The target is the Aminotransferase class I/classII large domain-containing protein from Brassica.

Target sequence: MFLKDKTDLAYYKLKSIPSLTCYMKPAACTFFWTELNLSSFVDIEDDDDFCEKLATEENLVLLPGIAFILKNWVRHSIDMDTPTLEDAFDRLESFCDRHSISGETPRKAVNGVN

Starting minibinder sequence: MNEFIKKEIEEAIEFLEAYQAGNTDIPAKSSAAQEPKARIEDYSEENLSIAIRVLKKLLKKVN

Here is the predicted structure of the unmutated complex.
């Protein structure tokens, strides 16, 4: 098992999730942090709210940064096998897309200009 | 399925509660204690209580 390979995978996957910003590719460690771009979401109030809804909707747990005096950051664990890590990022991407301003519900299709 | 994450949350709560109780002899074995952006000396009594409450709420979600 190579932690560097998992950190590379995580960093690569985050490129497709613009509502989360990873400022530095982490060294070989079992976790890393991203900053929430709260203004990119329609209905996420803070890191606590983000983590609560993510756990409810996707059964995926990130640690809210407010628990570590780092408000509006979240901590990702990568201490899992690669298929599980890939699945976690797919669920995270889906959640972030769904709550992002550009990912609004399709009910606006009744506007008639579609 | 999230057994590793559940364990991490439990260990963070245990560490923070020990610190809140004044037990500074507990080794920093939790990943929360080793976090470079979170320094234990930066936890005011209020922030420590908030951190514990937030983590316990999240733990209930994980079951």
């Amino acid at each position: 098992m190579f932690l560097k390979d998992k950190t590379d995978l995580a960093y690569y996957k985050l490129k497709s999730i613009p509502s989360l910003t990873c400022y530095m590719k982490p060294a070989a460690c079992t976790f890393f942090w991203t900053e929430l771009n709260l203004s990119s979401f329609v209905d996420i109030e803070d890191d606590d709210d983000f983590c609560e809804k993510l756990a409810t909707e996707e059964n995926l747990v990130l640690l809210p940064g407010i628990a570590f005096i780092l408000k509006n950051w979240v901590r990702h664990s990568i201490d899992m096998d690669t298929p599980t890590l890939e699945d976690a990022f797919d669920r995270l991407e889906s959640f972030c897309d769904r709550h992002s301003i550009s990912g609004e519900t399709p009910r606006k299709a009744v506007n008639g200009v579609n | 399925m999230n057994e590793f994450i559940k364990k991490e949350i439990e260990e963070a709560i245990e560490f923070l509660e020990a610190y809140q109780a004044g037990n500074t002899d507990i080794p920093a074995k939790s990943s929360a204690a080793q976090e470079p952006k979170a320094r234990i000396e930066d936890y005011s009594e209020e922030n420590l209580s908030i951190a514990i409450r937030v983590l316990k709420k999240l733990l209930k979600k994980v079951n």

Every structure and every effect on binding described here was computed, not measured.

The first variant combined two swaps in the binder, Phe4 to His and Tyr43 to Asn, and was predicted to be damaging. Phe4, in helix 1, had only grazed the target's Asp79, whereas the loop residue Tyr43 had hydrogen-bonded to the backbone of target Ala67 and rested against Ala67, Phe68 and Ile69. The variant could not be placed reliably on the target. Losing the tyrosine seemed the likelier cause, although the swaps were not tested separately.

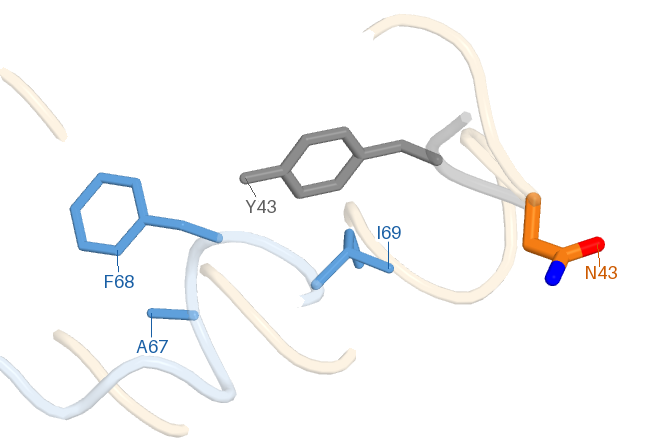
Tyr43 to Asn, overlaid on the earlier design's pose, with the old side chain in gray, the new one in orange and target Ala67, Phe68 and Ile69 in blue. In every panel, a dashed line is a polar contact in that particular model; some don't hold up in repeat predictions, and the text doesn't count them.

Asp42 to Phe, in helix 2, was predicted to stabilize the complex. The aspartate had made no lasting contact, while the phenylalanine just reached target Ile69. Contacts also shifted along the helix: binder Glu35 and Pro36 replaced Ala32 and Ala38 against target Phe68, and binder Arg39 replaced Lys37 against target Leu70. The benefit may have owed more to this reseating than to the ring itself. The variant became the parent sequence.

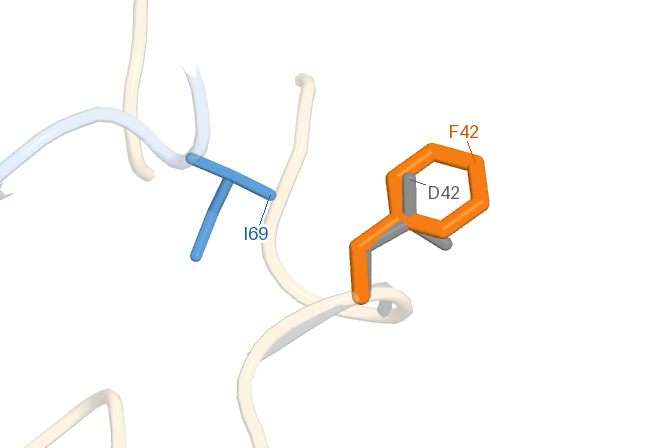
Asp42 to Phe, beside target Ile69.

With Leu55 to His, in helix 3, predicted affinity was lower. The leucine had lain against target Ala67, and the histidine met Phe68 instead. Despite some new packing elsewhere, binder Ser31 lost its hydrogen bond to target Arg75, and binder Val54 and Leu58 parted from target Asp48 and Cys51, respectively. A polar ring probably suited this nonpolar patch less well than leucine.

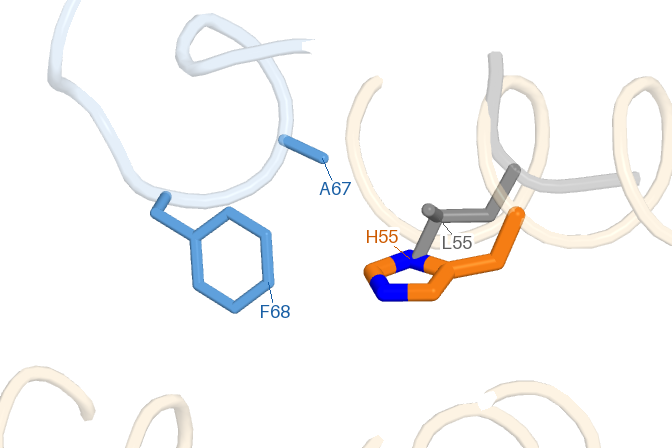
Leu55 to His, with target Ala67 and Phe68.

Tyr43 to Phe together with Val54 to Ile was expected to hurt. Phe43 touched target Phe68 and Ile69 but, lacking a hydroxyl, gave up the hydrogen bond to the Ala67 backbone. Ile54, in helix 3, kept the valine's target partners, Asp48, Pro64 and Ile66. Binder Glu35 also lost its hydrogen bond to target Trp33 and its salt bridge to Arg75. The missing polar contacts offered a plausible explanation, but neither swap could be blamed alone.

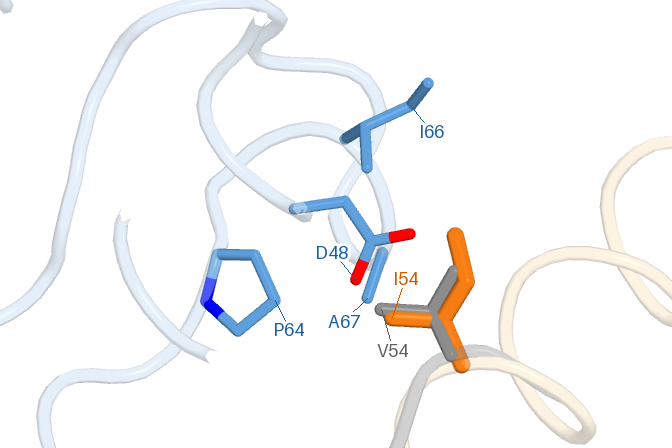
Val54 to Ile, among target Asp48, Pro64, Ile66 and Ala67.

Val62 to Ile, in the binder's C-terminal loop, was predicted to be tolerated, with no clear gain. Both side chains leaned on target Val61, so the extra carbon brought no new partner. The parent sequence was retained.

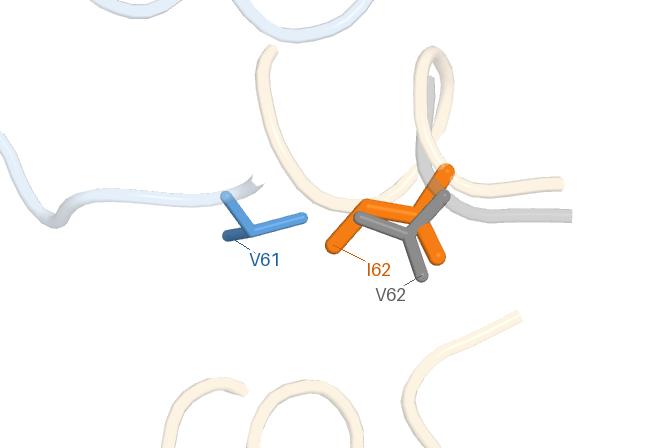
Val62 to Ile, next to target Val61.

The pairing of Pro36 to Ala with Asn47 to Ser was predicted to be strongly advantageous. Position 36, in helix 2, still met target Phe68, and position 47, in helix 3, still only brushed Ile69. Binder Ala32 regained target Phe68, while binder Glu35 lost its packing against target Trp33 and its salt bridge to Arg75. These contacts hardly explained so large a gain. Proline lacks the amide hydrogen needed for helical hydrogen bonding, so alanine may have relaxed helix 2, but its share could not be separated from the serine's. Both swaps entered the parent sequence.

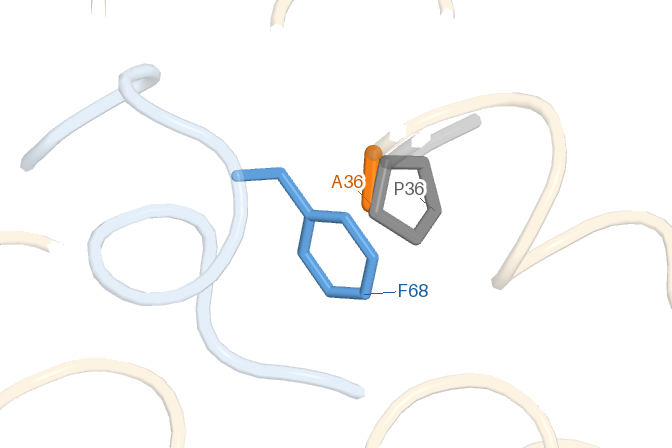
Pro36 to Ala, with target Phe68.

For Ala51 to Val, in helix 3, the predicted effect was strongly negative. Valine still touched target Ala67, but binder Tyr43, Ile50 and Val54 lost their packing against target Ala67, Ile66 and Pro64, respectively. New contacts between binder Arg39 and target Phe68 did not make up for this. The alanine apparently occupied a tight space, where a branched side chain held its neighbours away from the target.

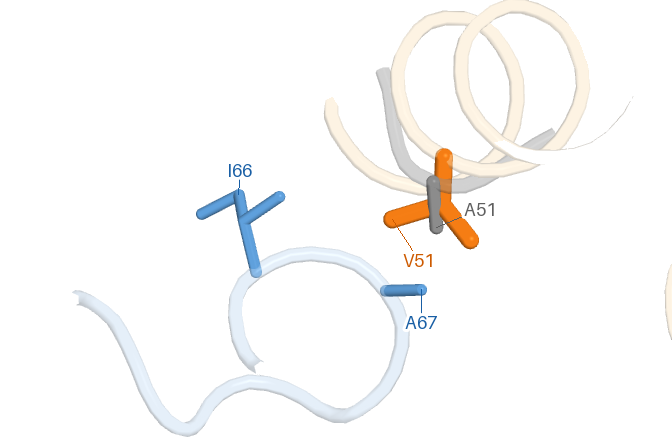
Ala51 to Val, facing target Ile66 and Ala67.

Ser31 to Gly, in helix 2, left predicted affinity about unchanged. The serine had touched target Phe31 and hydrogen-bonded to Arg75, whereas glycine kept only a glancing contact with Arg75. The hydrogen bond from binder Glu35 to target Trp33 also disappeared. These bonds seemed to add little, as often happens when water can substitute for a polar partner. The swap was not kept.

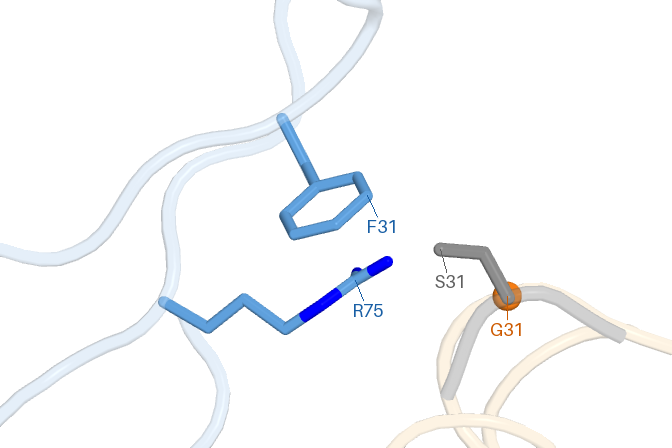
Ser31 to Gly, near target Phe31 and Arg75.

Phe42 to Glu was predicted to be neutral. Glutamate lay against target Ile69 as the ring had, and binder Glu35 shifted its packing from target Phe31 to Trp33. Position 42 thus appeared not to need an aromatic group: glutamate, one methylene longer than the original aspartate, may simply have had enough reach. Phenylalanine stayed in the parent sequence.

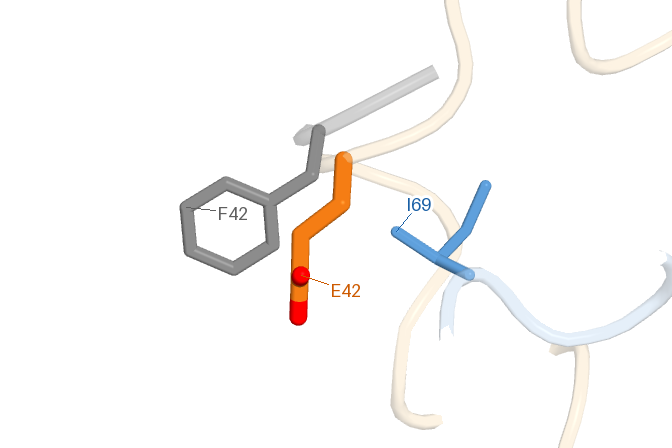
Phe42 to Glu, beside target Ile69.

Arg39 to Phe, combined with Ala51 to Ile, was predicted to destabilize the complex severely. Arg39, in helix 2, had rested on target Leu70, and Ala51 on target Ala67. No trustworthy bound arrangement emerged, leaving the new contacts unknown. Crowding at position 51 would agree with the valine result, though the phenylalanine may have contributed.

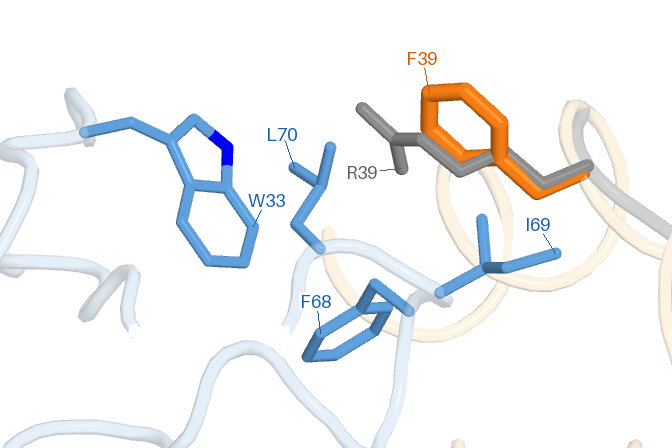
Arg39 to Phe, with target Trp33, Phe68, Ile69 and Leu70.

Ile5 to His with Ser31 to Asp was predicted to be tolerated, without benefit. His5, in helix 1, preserved the contact with target Val61, while Asp31 exchanged target Phe31 and Arg75 for a hydrogen bond to Thr30. Binder Leu58 left target Val61, and binder Lys61 lost a hydrogen bond to target Thr56. Either both positions were permissive or the effects cancelled, and neither swap was carried forward.

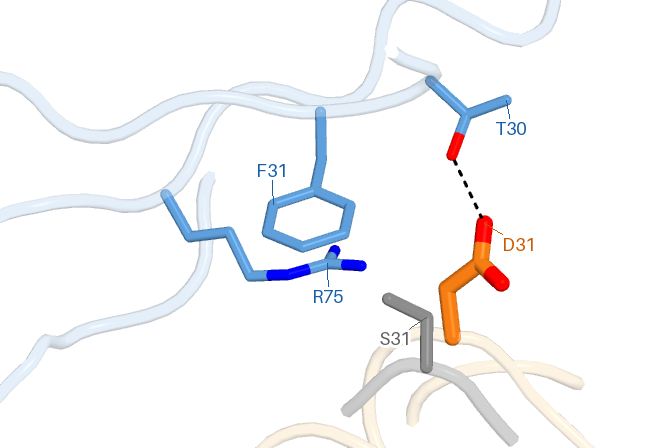
Ser31 to Asp, near target Thr30, Phe31 and Arg75.

When Ile5 to Thr accompanied Arg39 to Phe, predicted affinity was lower. The smaller, more polar threonine let go of target Val61, while Phe39 kept target Leu70 and added Phe68. Binder Ala32 lost Phe68, and binder Glu35 traded its hydrogen bond to target Trp33 for packing there and a salt bridge to Arg75. Uncovering Val61 or introducing the bulky ring could each have caused the decline.

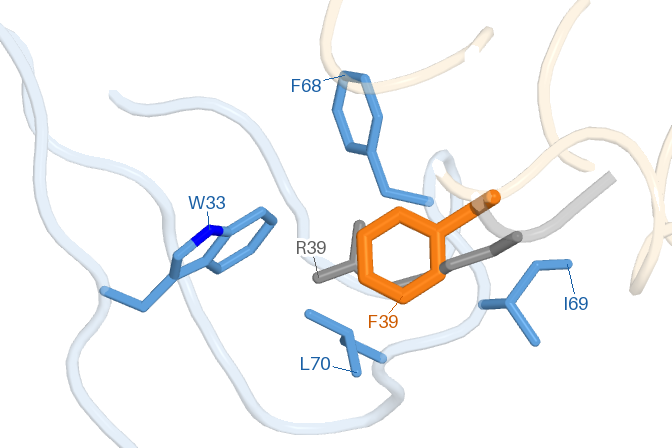
Arg39 to Phe, shown among target Trp33, Phe68, Ile69 and Leu70.

Val62 to Ile, tried again in the parent sequence that now held Ala36 and Ser47, was expected to help. Target Val61 remained its only partner, so the contacts did not explain why a previously neutral swap was now favorable. The changed background may have let the larger side chain fit more closely, or the difference may have reflected variation between predictions. Ile62 was carried forward.

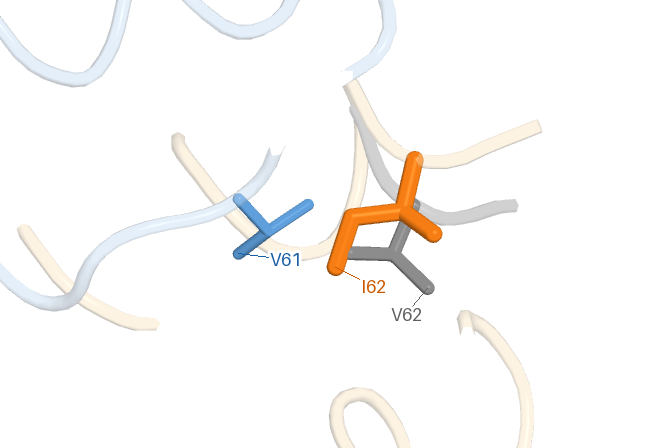
Val62 to Ile, with target Val61.

Asn2 to Tyr, in helix 1, was predicted to be damaging. The asparagine had hydrogen-bonded to target Asn59; the tyrosine lay against that residue and bonded to its backbone instead. Binder Leu58 lost target Cys51, suggesting that making room for the ring disturbed packing elsewhere.

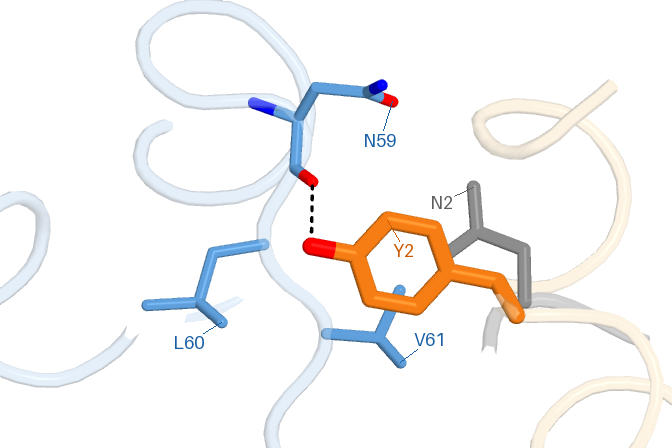
Asn2 to Tyr, alongside target Asn59, Leu60 and Val61.

The predicted effect of Val54 to Asp was negative. Valine had spanned target Asp48, Pro64 and Ile66, but aspartate kept only Asp48, bringing two negative charges close together. Repulsion and lost nonpolar contact probably both counted against it.

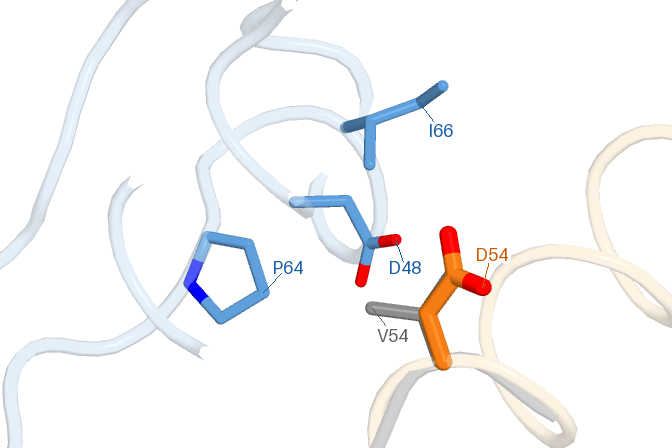
Val54 to Asp, with target Asp48, Pro64 and Ile66.

Ser47 to Phe plus Ala51 to Ile gave a much lower predicted affinity. Phe47 pressed on target Ile69, which the serine had only skimmed, and Ile51 reached Ile69 as well as Ala67. Binder Ile5 and Arg39 also gained contacts. However, binder Tyr43 lost its hydrogen bond to the Ala67 backbone, and binder Phe42 and Glu35 separated from target Ile69 and Phe31, respectively. The pattern again suggested crowding at position 51, although Phe47 was not tested alone.

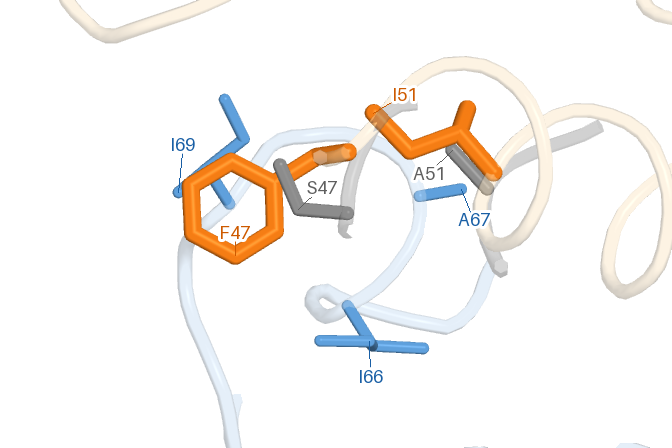
Ala51 to Ile and Ser47 to Phe, with target Ile66, Ala67 and Ile69.

Leu55 to Ile was predicted to destabilize the complex. Isoleucine retained target Ala67 and added Phe68, and binder Arg39 gained a hydrogen bond to the Phe68 backbone, so the contacts gave no evident reason. Since histidine had also fared poorly, this site may have favored leucine's particular shape.

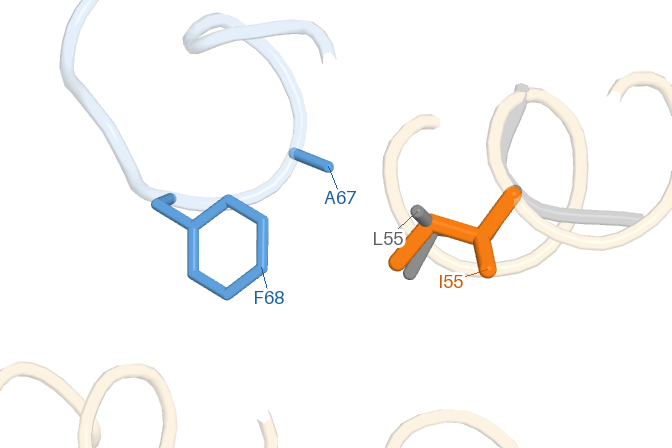
Leu55 to Ile, beside target Ala67 and Phe68.

The best design overall carried Pro36 to Ala, Asp42 to Phe, Asn47 to Ser and Val62 to Ile. Its interface was modelled with confidence, and its predicted affinity was much higher than that of the starting design.

Final sequence: MNEFIKKEIEEAIEFLEAYQAGNTDIPAKSSAAQEAKARIEFYSEESLSIAIRVLKKLLKKIN

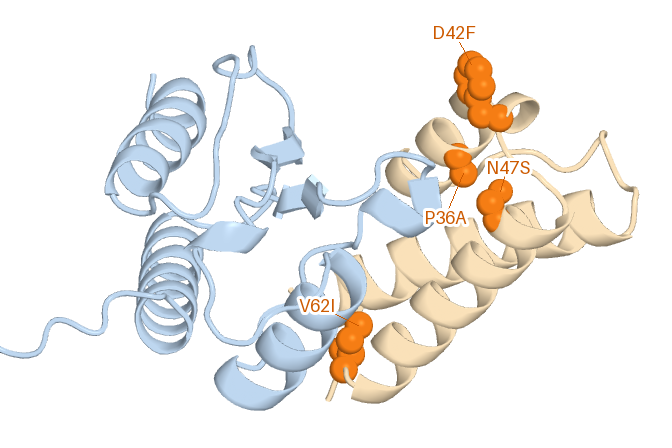
The whole final complex, with the target in pale blue, the binder in pale orange and the side chains that differ from the start as orange spheres.

Taken together, the predictions favored a close, largely nonpolar fit around target Pro64 to Ile69. On the binder, that meant a small alanine at 51 and leucine at 55 against target Ala67, valine at 54 beside target Asp48, and tyrosine at 43 to supply both a ring and a hydrogen bond to the target backbone. They also favored Ala36 and Ser47 as a pair, and a side chain at 42 long enough to reach target Ile69. Aliphatic binder residues at 5, 9, 58 and 62 covered a second patch at target Val61 and Leu63, and asparagine was preferred to tyrosine at binder position 2. Salt bridges joined binder Glu8 to target Arg75, and binder Lys57 and Lys61 to the target's acidic patch at Asp48 and Glu52, though these were never varied; the hydrogen bond from binder Ser31 appeared dispensable. The predictions argued most strongly against added bulk at 51, and also against a negative charge at 54, histidine or isoleucine at 55, and the combinations that replaced Tyr43 or put phenylalanine at 39.